# Editing a nanobody against a YopX domain protein

The target was a YopX protein domain-containing protein from a Bacteroidota bacterium.

Target sequence: MGSRFKFKAWDKDKKLLIRPGNVSFQKGELVIPNCVILQYTGFVDKLGQEIYEDDILLIGDIKYHVFWDNQEHTWNYKSQSQSIKMNRVFALTTVIGYNAYERGEKE

Starting nanobody, numbered sequentially along the chain: QVQLVESGGGLVQAGGSLRLSCAASGFTSRIILMAWYRQAPGKEREWVAAILLRGGETKYADSVKGRFTISRDNAKNTVYLQMNSLKPEDTAVYYCYVLSSREYWGQGTQVTVSA

All structures were modeled, and every effect on binding is a prediction drawn from them rather than a measurement.

## CDR contacts with the target's F5, F7 and E29

Trial 1 made I32A/K59R/L99V, which, relative to the starting design, was predicted to bind far worse. In the parent, I32 of CDR1 had rested on target F7 and I37, K59 of CDR2 on S3 and F5, and L99 of CDR3 on F25 and L30. The variant could not be placed reliably. Shortening two hydrophobic side chains may have loosened the fit, but no edit could be singled out.

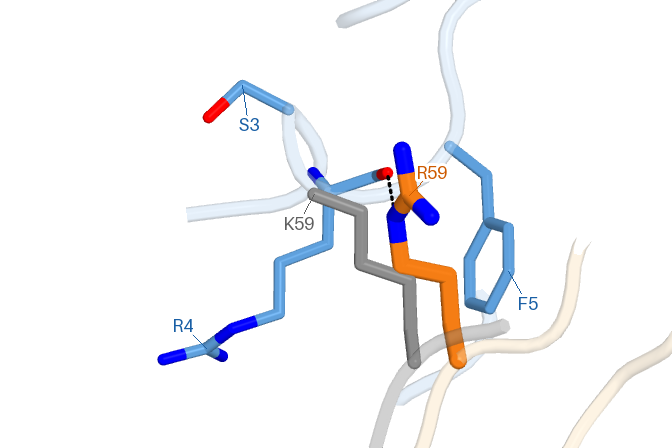
K59R beside target S3, R4 and F5, with the old side chain gray, the new one orange and target residues blue. The close-ups each come from a single predicted structure, whose polar contacts are dashed; the text goes by what most predictions agree on, which may be fewer bonds.

Trial 2 made I32V/I51V/E103V and, against the parent, won by a wide margin on predicted affinity. V32 still met target F7 and I37, while CDR2 position 51 lost a marginal contact with F5. In CDR3, E103 had lain against target E29 and L30 and hydrogen-bonded to the L30 backbone; valine touched only E29. Binder L33 and Y97 gained target M1, and Y97 bonded to the G28 backbone. Removing an acid from beside E29 plausibly helped, although this trial could not divide the credit. The variant became the parent.

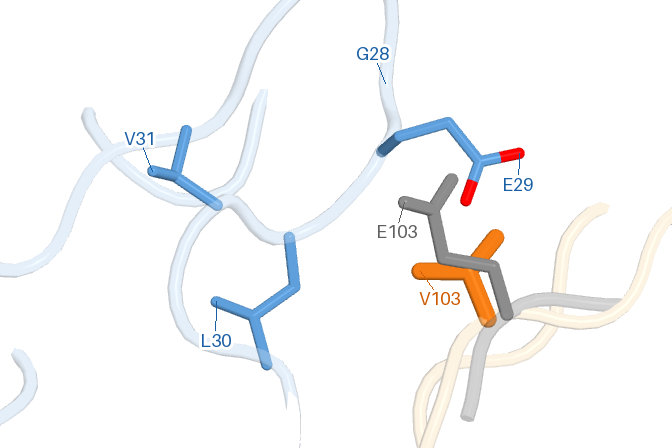
E103V beside target G28, E29, L30 and V31.

Trial 3, V103H, would be expected to come out far behind the parent if tested. Histidine reached beyond target E29 to L30 and V31, but the pose shifted, separating binder L33 and W47 from target M1, and binder Y37 from G28. The larger, more polar ring apparently gained local contacts at the expense of the overall fit.

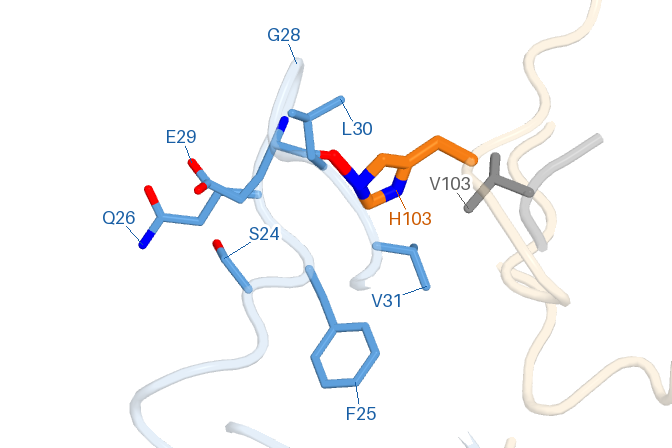
V103H against the target stretch from S24 to V31.

Trial 4, S101T, was predicted to bind about as well as the parent, which was retained. This CDR3 serine had only grazed target C35, and threonine brushed L30, N34 and C35 just as lightly. At the rim of the interface, an extra methyl group seemed to matter little.

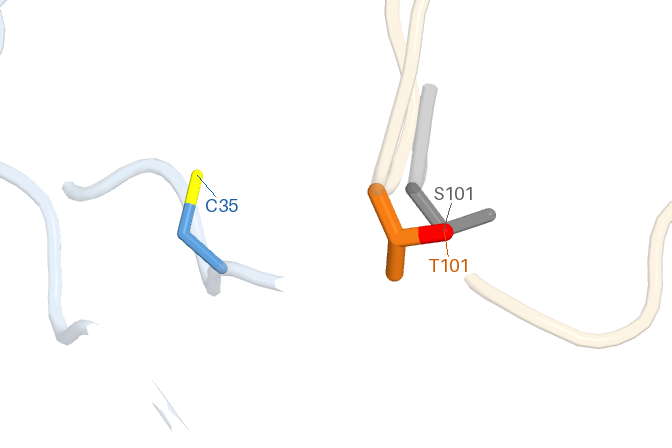
S101T near target C35.

In trial 5, the L99G variant lost to the parent on modeled affinity. Leucine had packed against target F25, whereas glycine scarcely reached L30. The binder shifted, bringing its W47 onto F25 but away from M1 and R4. Glycine offers no side chain to an aromatic ring and makes a loop more flexible, either of which could explain the loss.

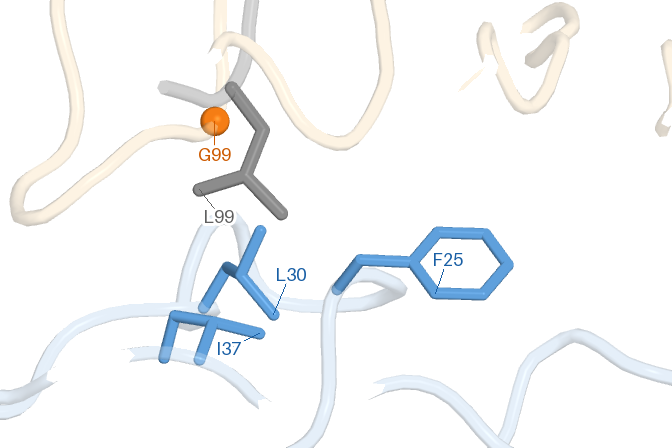
L99G with target F25, L30 and I37.

## The CDRs across the target's strands and loops

Trial 6, R30I/R54Y/S101R, should fall far behind the parent, according to the prediction. R30 of CDR1 and R54 of CDR2 had each formed a salt bridge with target E53, and R54 had also packed against W68 and bonded to Q39 through its backbone. The edits removed the positive charges facing E53 and put a long cation near target C35. No dependable pose emerged, so the cause remained open.

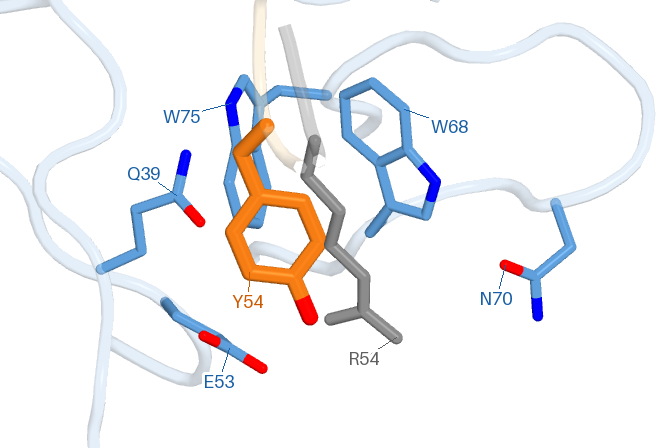
R54Y, laid onto the parent's pose, among target Q39, E53, W68, N70 and W75.

Trial 7, L33T/S100A/V103R, was likewise predicted to bind far worse than the parent. L33 of CDR1 had covered target M1 and F5, S100 of CDR3 had skimmed I37, and V103 had lain against E29. Threonine offers less nonpolar surface than leucine, and arginine is much bulkier than valine. Any attraction between R103 and target E29 was not enough to give a credible complex.

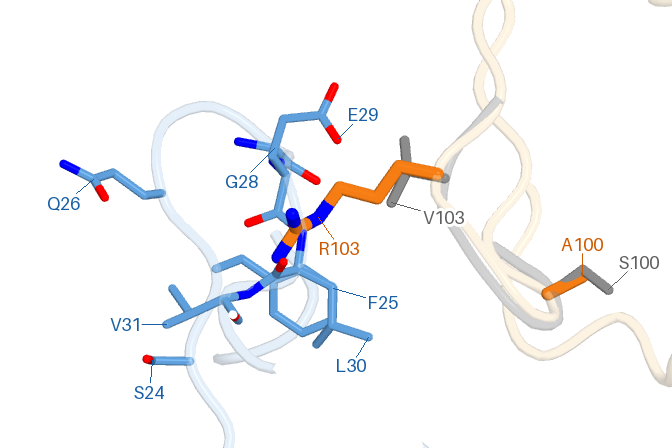
V103R and S100A, laid onto the parent's pose, with the target stretch from S24 to V31.

Trial 8 made R30A/L52Y/S101H, which lost heavily to the parent on computed affinity. Alanine gave up the salt bridge to target E53 and made no lasting contact. In CDR2, tyrosine met target F5, F7 and Q39 as leucine had, and H101 stayed marginal near C35. A new salt bridge between framework E44 and target K27 did not compensate. The missing arginine and crowding by the tyrosine were both plausible causes.

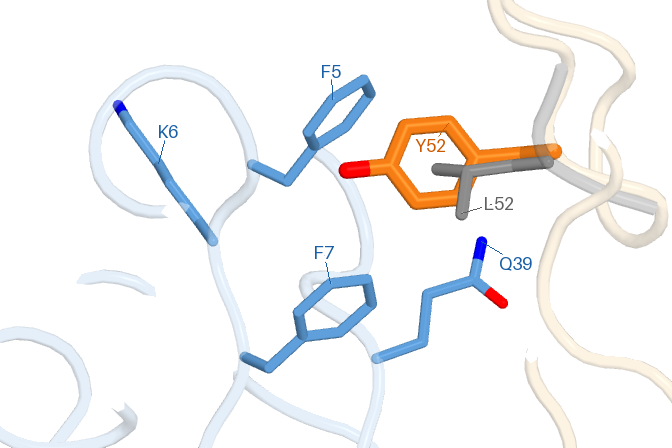
L52Y against target F5, K6, F7 and Q39.

Trial 9, R30Y/E57L/K59I, would be expected to trail the parent by a long way. It removed the R30 salt bridge to target E53 and replaced the charged CDR2 residues E57 and K59, which had both leaned on target F5. Nonpolar side chains might seem natural partners for phenylalanine, but the variant found no reliable pose, and the edits could not be judged separately.

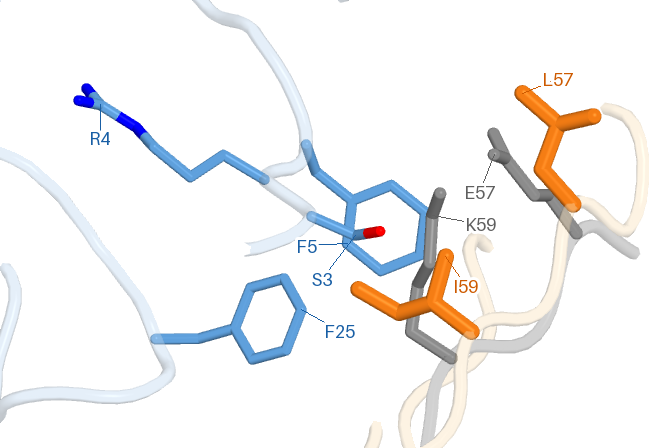
K59I and E57L with target S3, R4, F5 and F25.

Trial 10, L33M/L53W/V103E, was predicted to bind much more weakly than the parent. M33 kept target F5 but lost M1, as binder W47 and Y97 also lost M1. Position 53 in CDR2 made no steady contact as either leucine or tryptophan. E103 hydrogen-bonded to the backbone of target E29 and L30, but it also returned a negative charge to the neighborhood of E29, a possible cost.

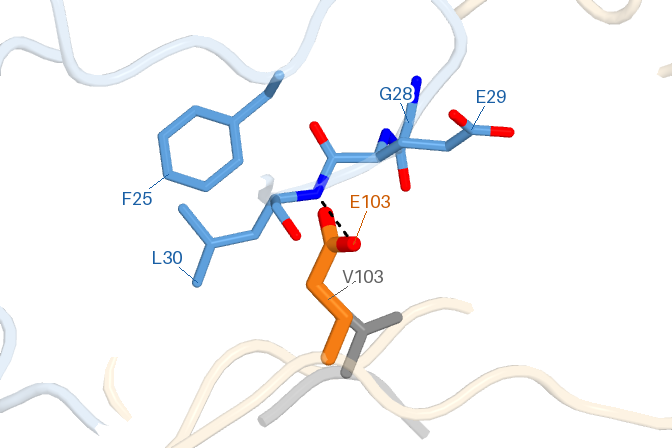
V103E beside target F25, G28, E29 and L30.

## CDR2 and CDR3 from the target's F7 to G28

In trial 11, the L52G variant lost badly to the parent on predicted affinity. This CDR2 leucine had spanned target F5, F7 and Q39, and without it the binder could not be docked convincingly. Because the edit stood alone, it marked position 52 as important, probably for covering the two aromatic rings.

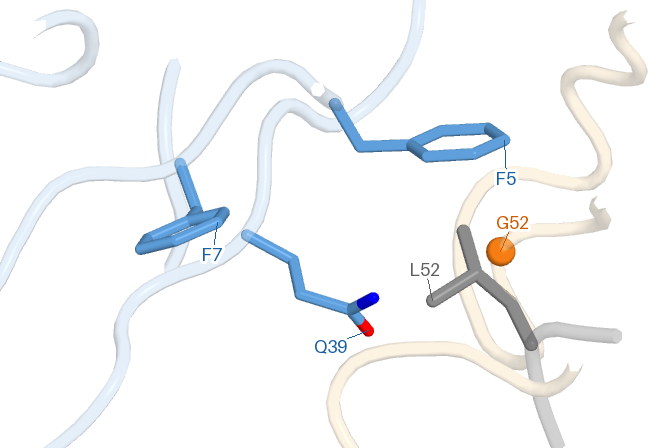
L52G with target F5, F7 and Q39.

Trial 12, L52V/R54K/S101N, should land well behind the parent, the modeling indicated. Valine retained target F5 and Q39 but fell short of F7. Lysine preserved the arginine's contacts with target Q39, E53 and W68 and added W75, while N101 drifted clear of the target. Binder L33 and W47 also left M1. The loss of F7 fitted a need for leucine's reach, without proving it.

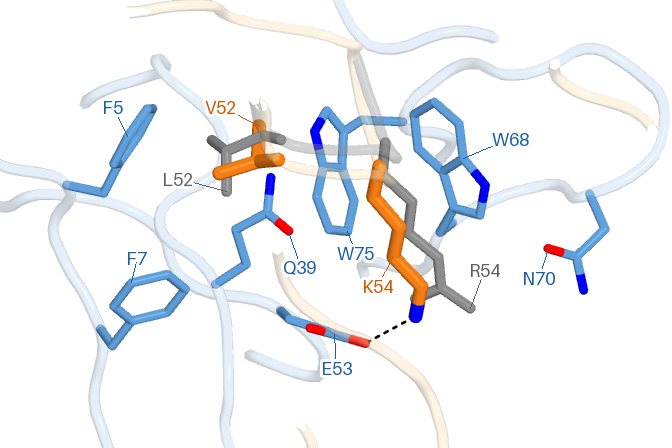
R54K and L52V among target F5, F7, Q39, E53, W68, N70 and W75.

Trial 13, V103E alone, was predicted to bind far worse than the parent. Glutamate traded valine's packing on target E29 for a hydrogen bond to that residue's backbone. Binder Y97 lost its hold on target G28, and framework W105 lost its hydrogen bond to E29. This reversal suggested that E103V had supplied much of the gain in trial 2. Since histidine had also fared poorly, the site seemed to favor a compact nonpolar residue, beyond simply disfavoring an acid.

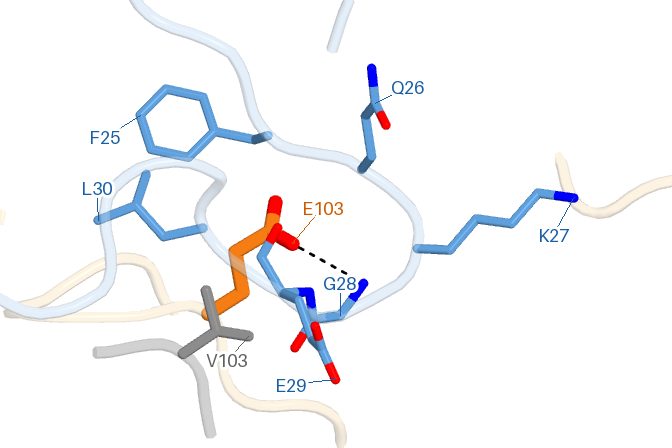
V103E along the target stretch from F25 to L30.

Trial 14 made K59H/Y97N/S100A and lost to the parent by a large margin on modeled affinity. H59 kept target F5 and added S3, and A100 grazed I37 much as serine had. At the base of CDR3, Y97 had packed against target M1 and G28 and bonded to the G28 backbone, whereas asparagine hardly reached G28. Losing the tyrosine was the likeliest explanation, though it was not isolated.

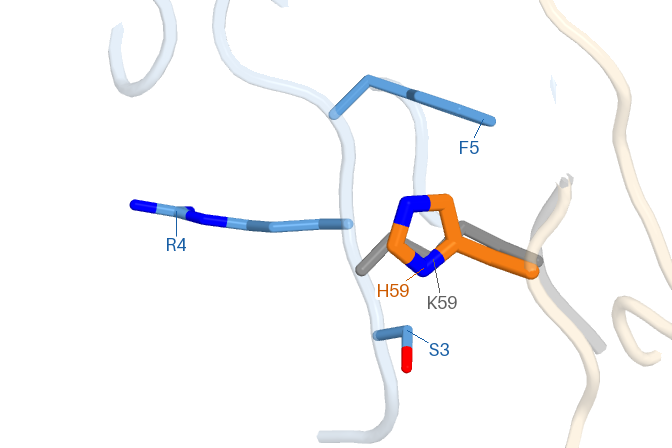
K59H beside target S3, R4 and F5.

## The target's Q39, E53 and neighboring tryptophans

Trial 15, R54Y alone, would be expected to come out ahead of the parent. Tyrosine kept the backbone hydrogen bond to target Q39 and, in place of the salt bridge, packed against E53, W68 and W75. Binder R30 still paired with E53 and regained a hydrogen bond to Q39, while L99 picked up target I37. An aromatic ring probably suited the tryptophans well enough to repay the lost charge. The setback in trial 6 therefore seemed to stem from the accompanying edits or their combination with this one. The variant became the parent.

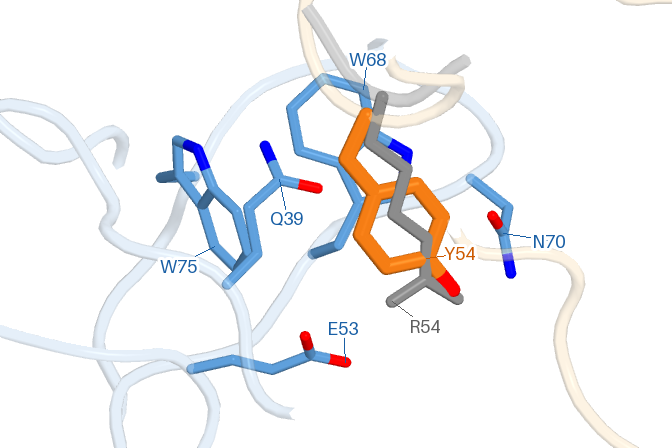
R54Y among target Q39, E53, W68, N70 and W75.

Trial 16, R30Y/L52S/Y97V, was predicted to bind far worse than this new parent. It replaced the arginine bonded to target Q39 and E53, put a small polar residue where leucine had covered F5 and F7, and removed the tyrosine lying on M1 and G28. No trustworthy pose remained, and any of these changes could have contributed.

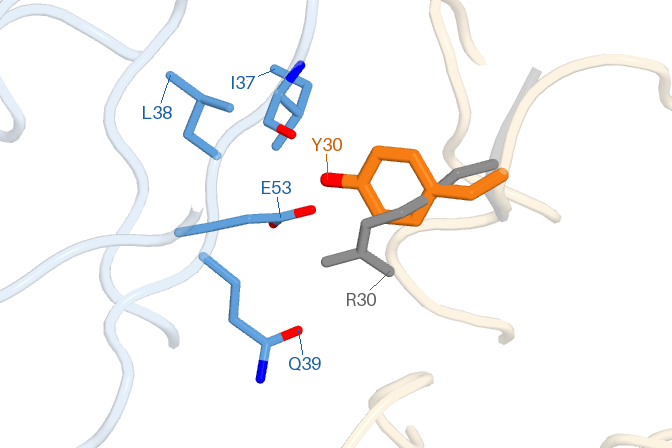
R30Y, laid onto the parent's pose, near target I37, L38, Q39 and E53.

In trial 17, the Y54M variant lost to the parent on predicted affinity. Methionine kept the backbone bond to target Q39 and still touched E53, W68 and W75, although binder R30 exchanged its hydrogen bond to Q39 for one to the I37 backbone. Such similar contacts explained little, but a flat, rigid ring may fit the tryptophans better than a flexible chain.

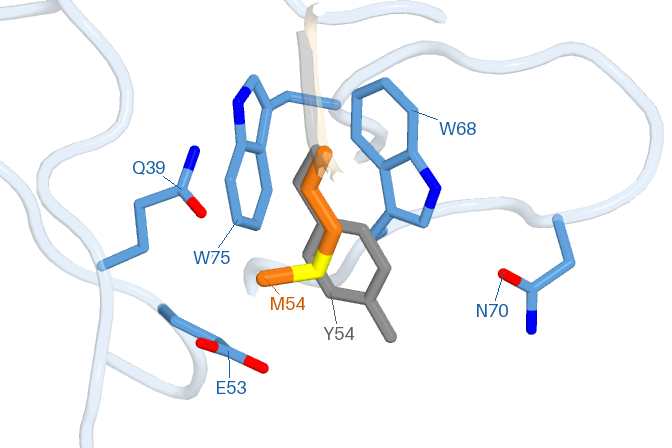
Y54M among target Q39, E53, W68, N70 and W75.

## The interface as a whole

The best design came from trial 15 and carried I32V/I51V/R54Y/E103V. It was predicted to bind far better than the starting nanobody, with a confidently modeled interface.

Final sequence: QVQLVESGGGLVQAGGSLRLSCAASGFTSRIVLMAWYRQAPGKEREWVAAVLLYGGETKYADSVKGRFTISRDNAKNTVYLQMNSLKPEDTAVYYCYVLSSRVYWGQGTQVTVSA

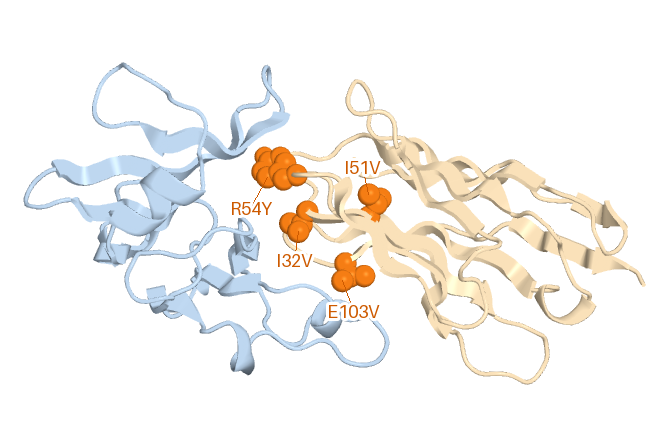
The final complex, with the target pale blue, the binder pale orange and side chains that differ from the start shown as orange spheres.

The predictions favored a largely nonpolar contact surface with a few polar links. Single edits gave the clearest evidence, supporting binder L52 over target F5 and F7, L99 against F25, a compact V103 beside E29, and an aromatic Y54 against W68 and W75. Combined edits suggested, less firmly, keeping a positive R30 for target E53 and Q39, a hydrophobic L33 on M1 and F5, and Y97 on M1 and G28. Binder position 101 tolerated threonine without benefit.

The predictions argued against glycine at binder positions 52 and 99, glutamate or histidine at 103, and methionine in place of tyrosine at 54. They also cautioned against valuing a new contact in isolation, since added hydrogen bonds and salt bridges often came with poorer packing elsewhere, especially around the target's M1.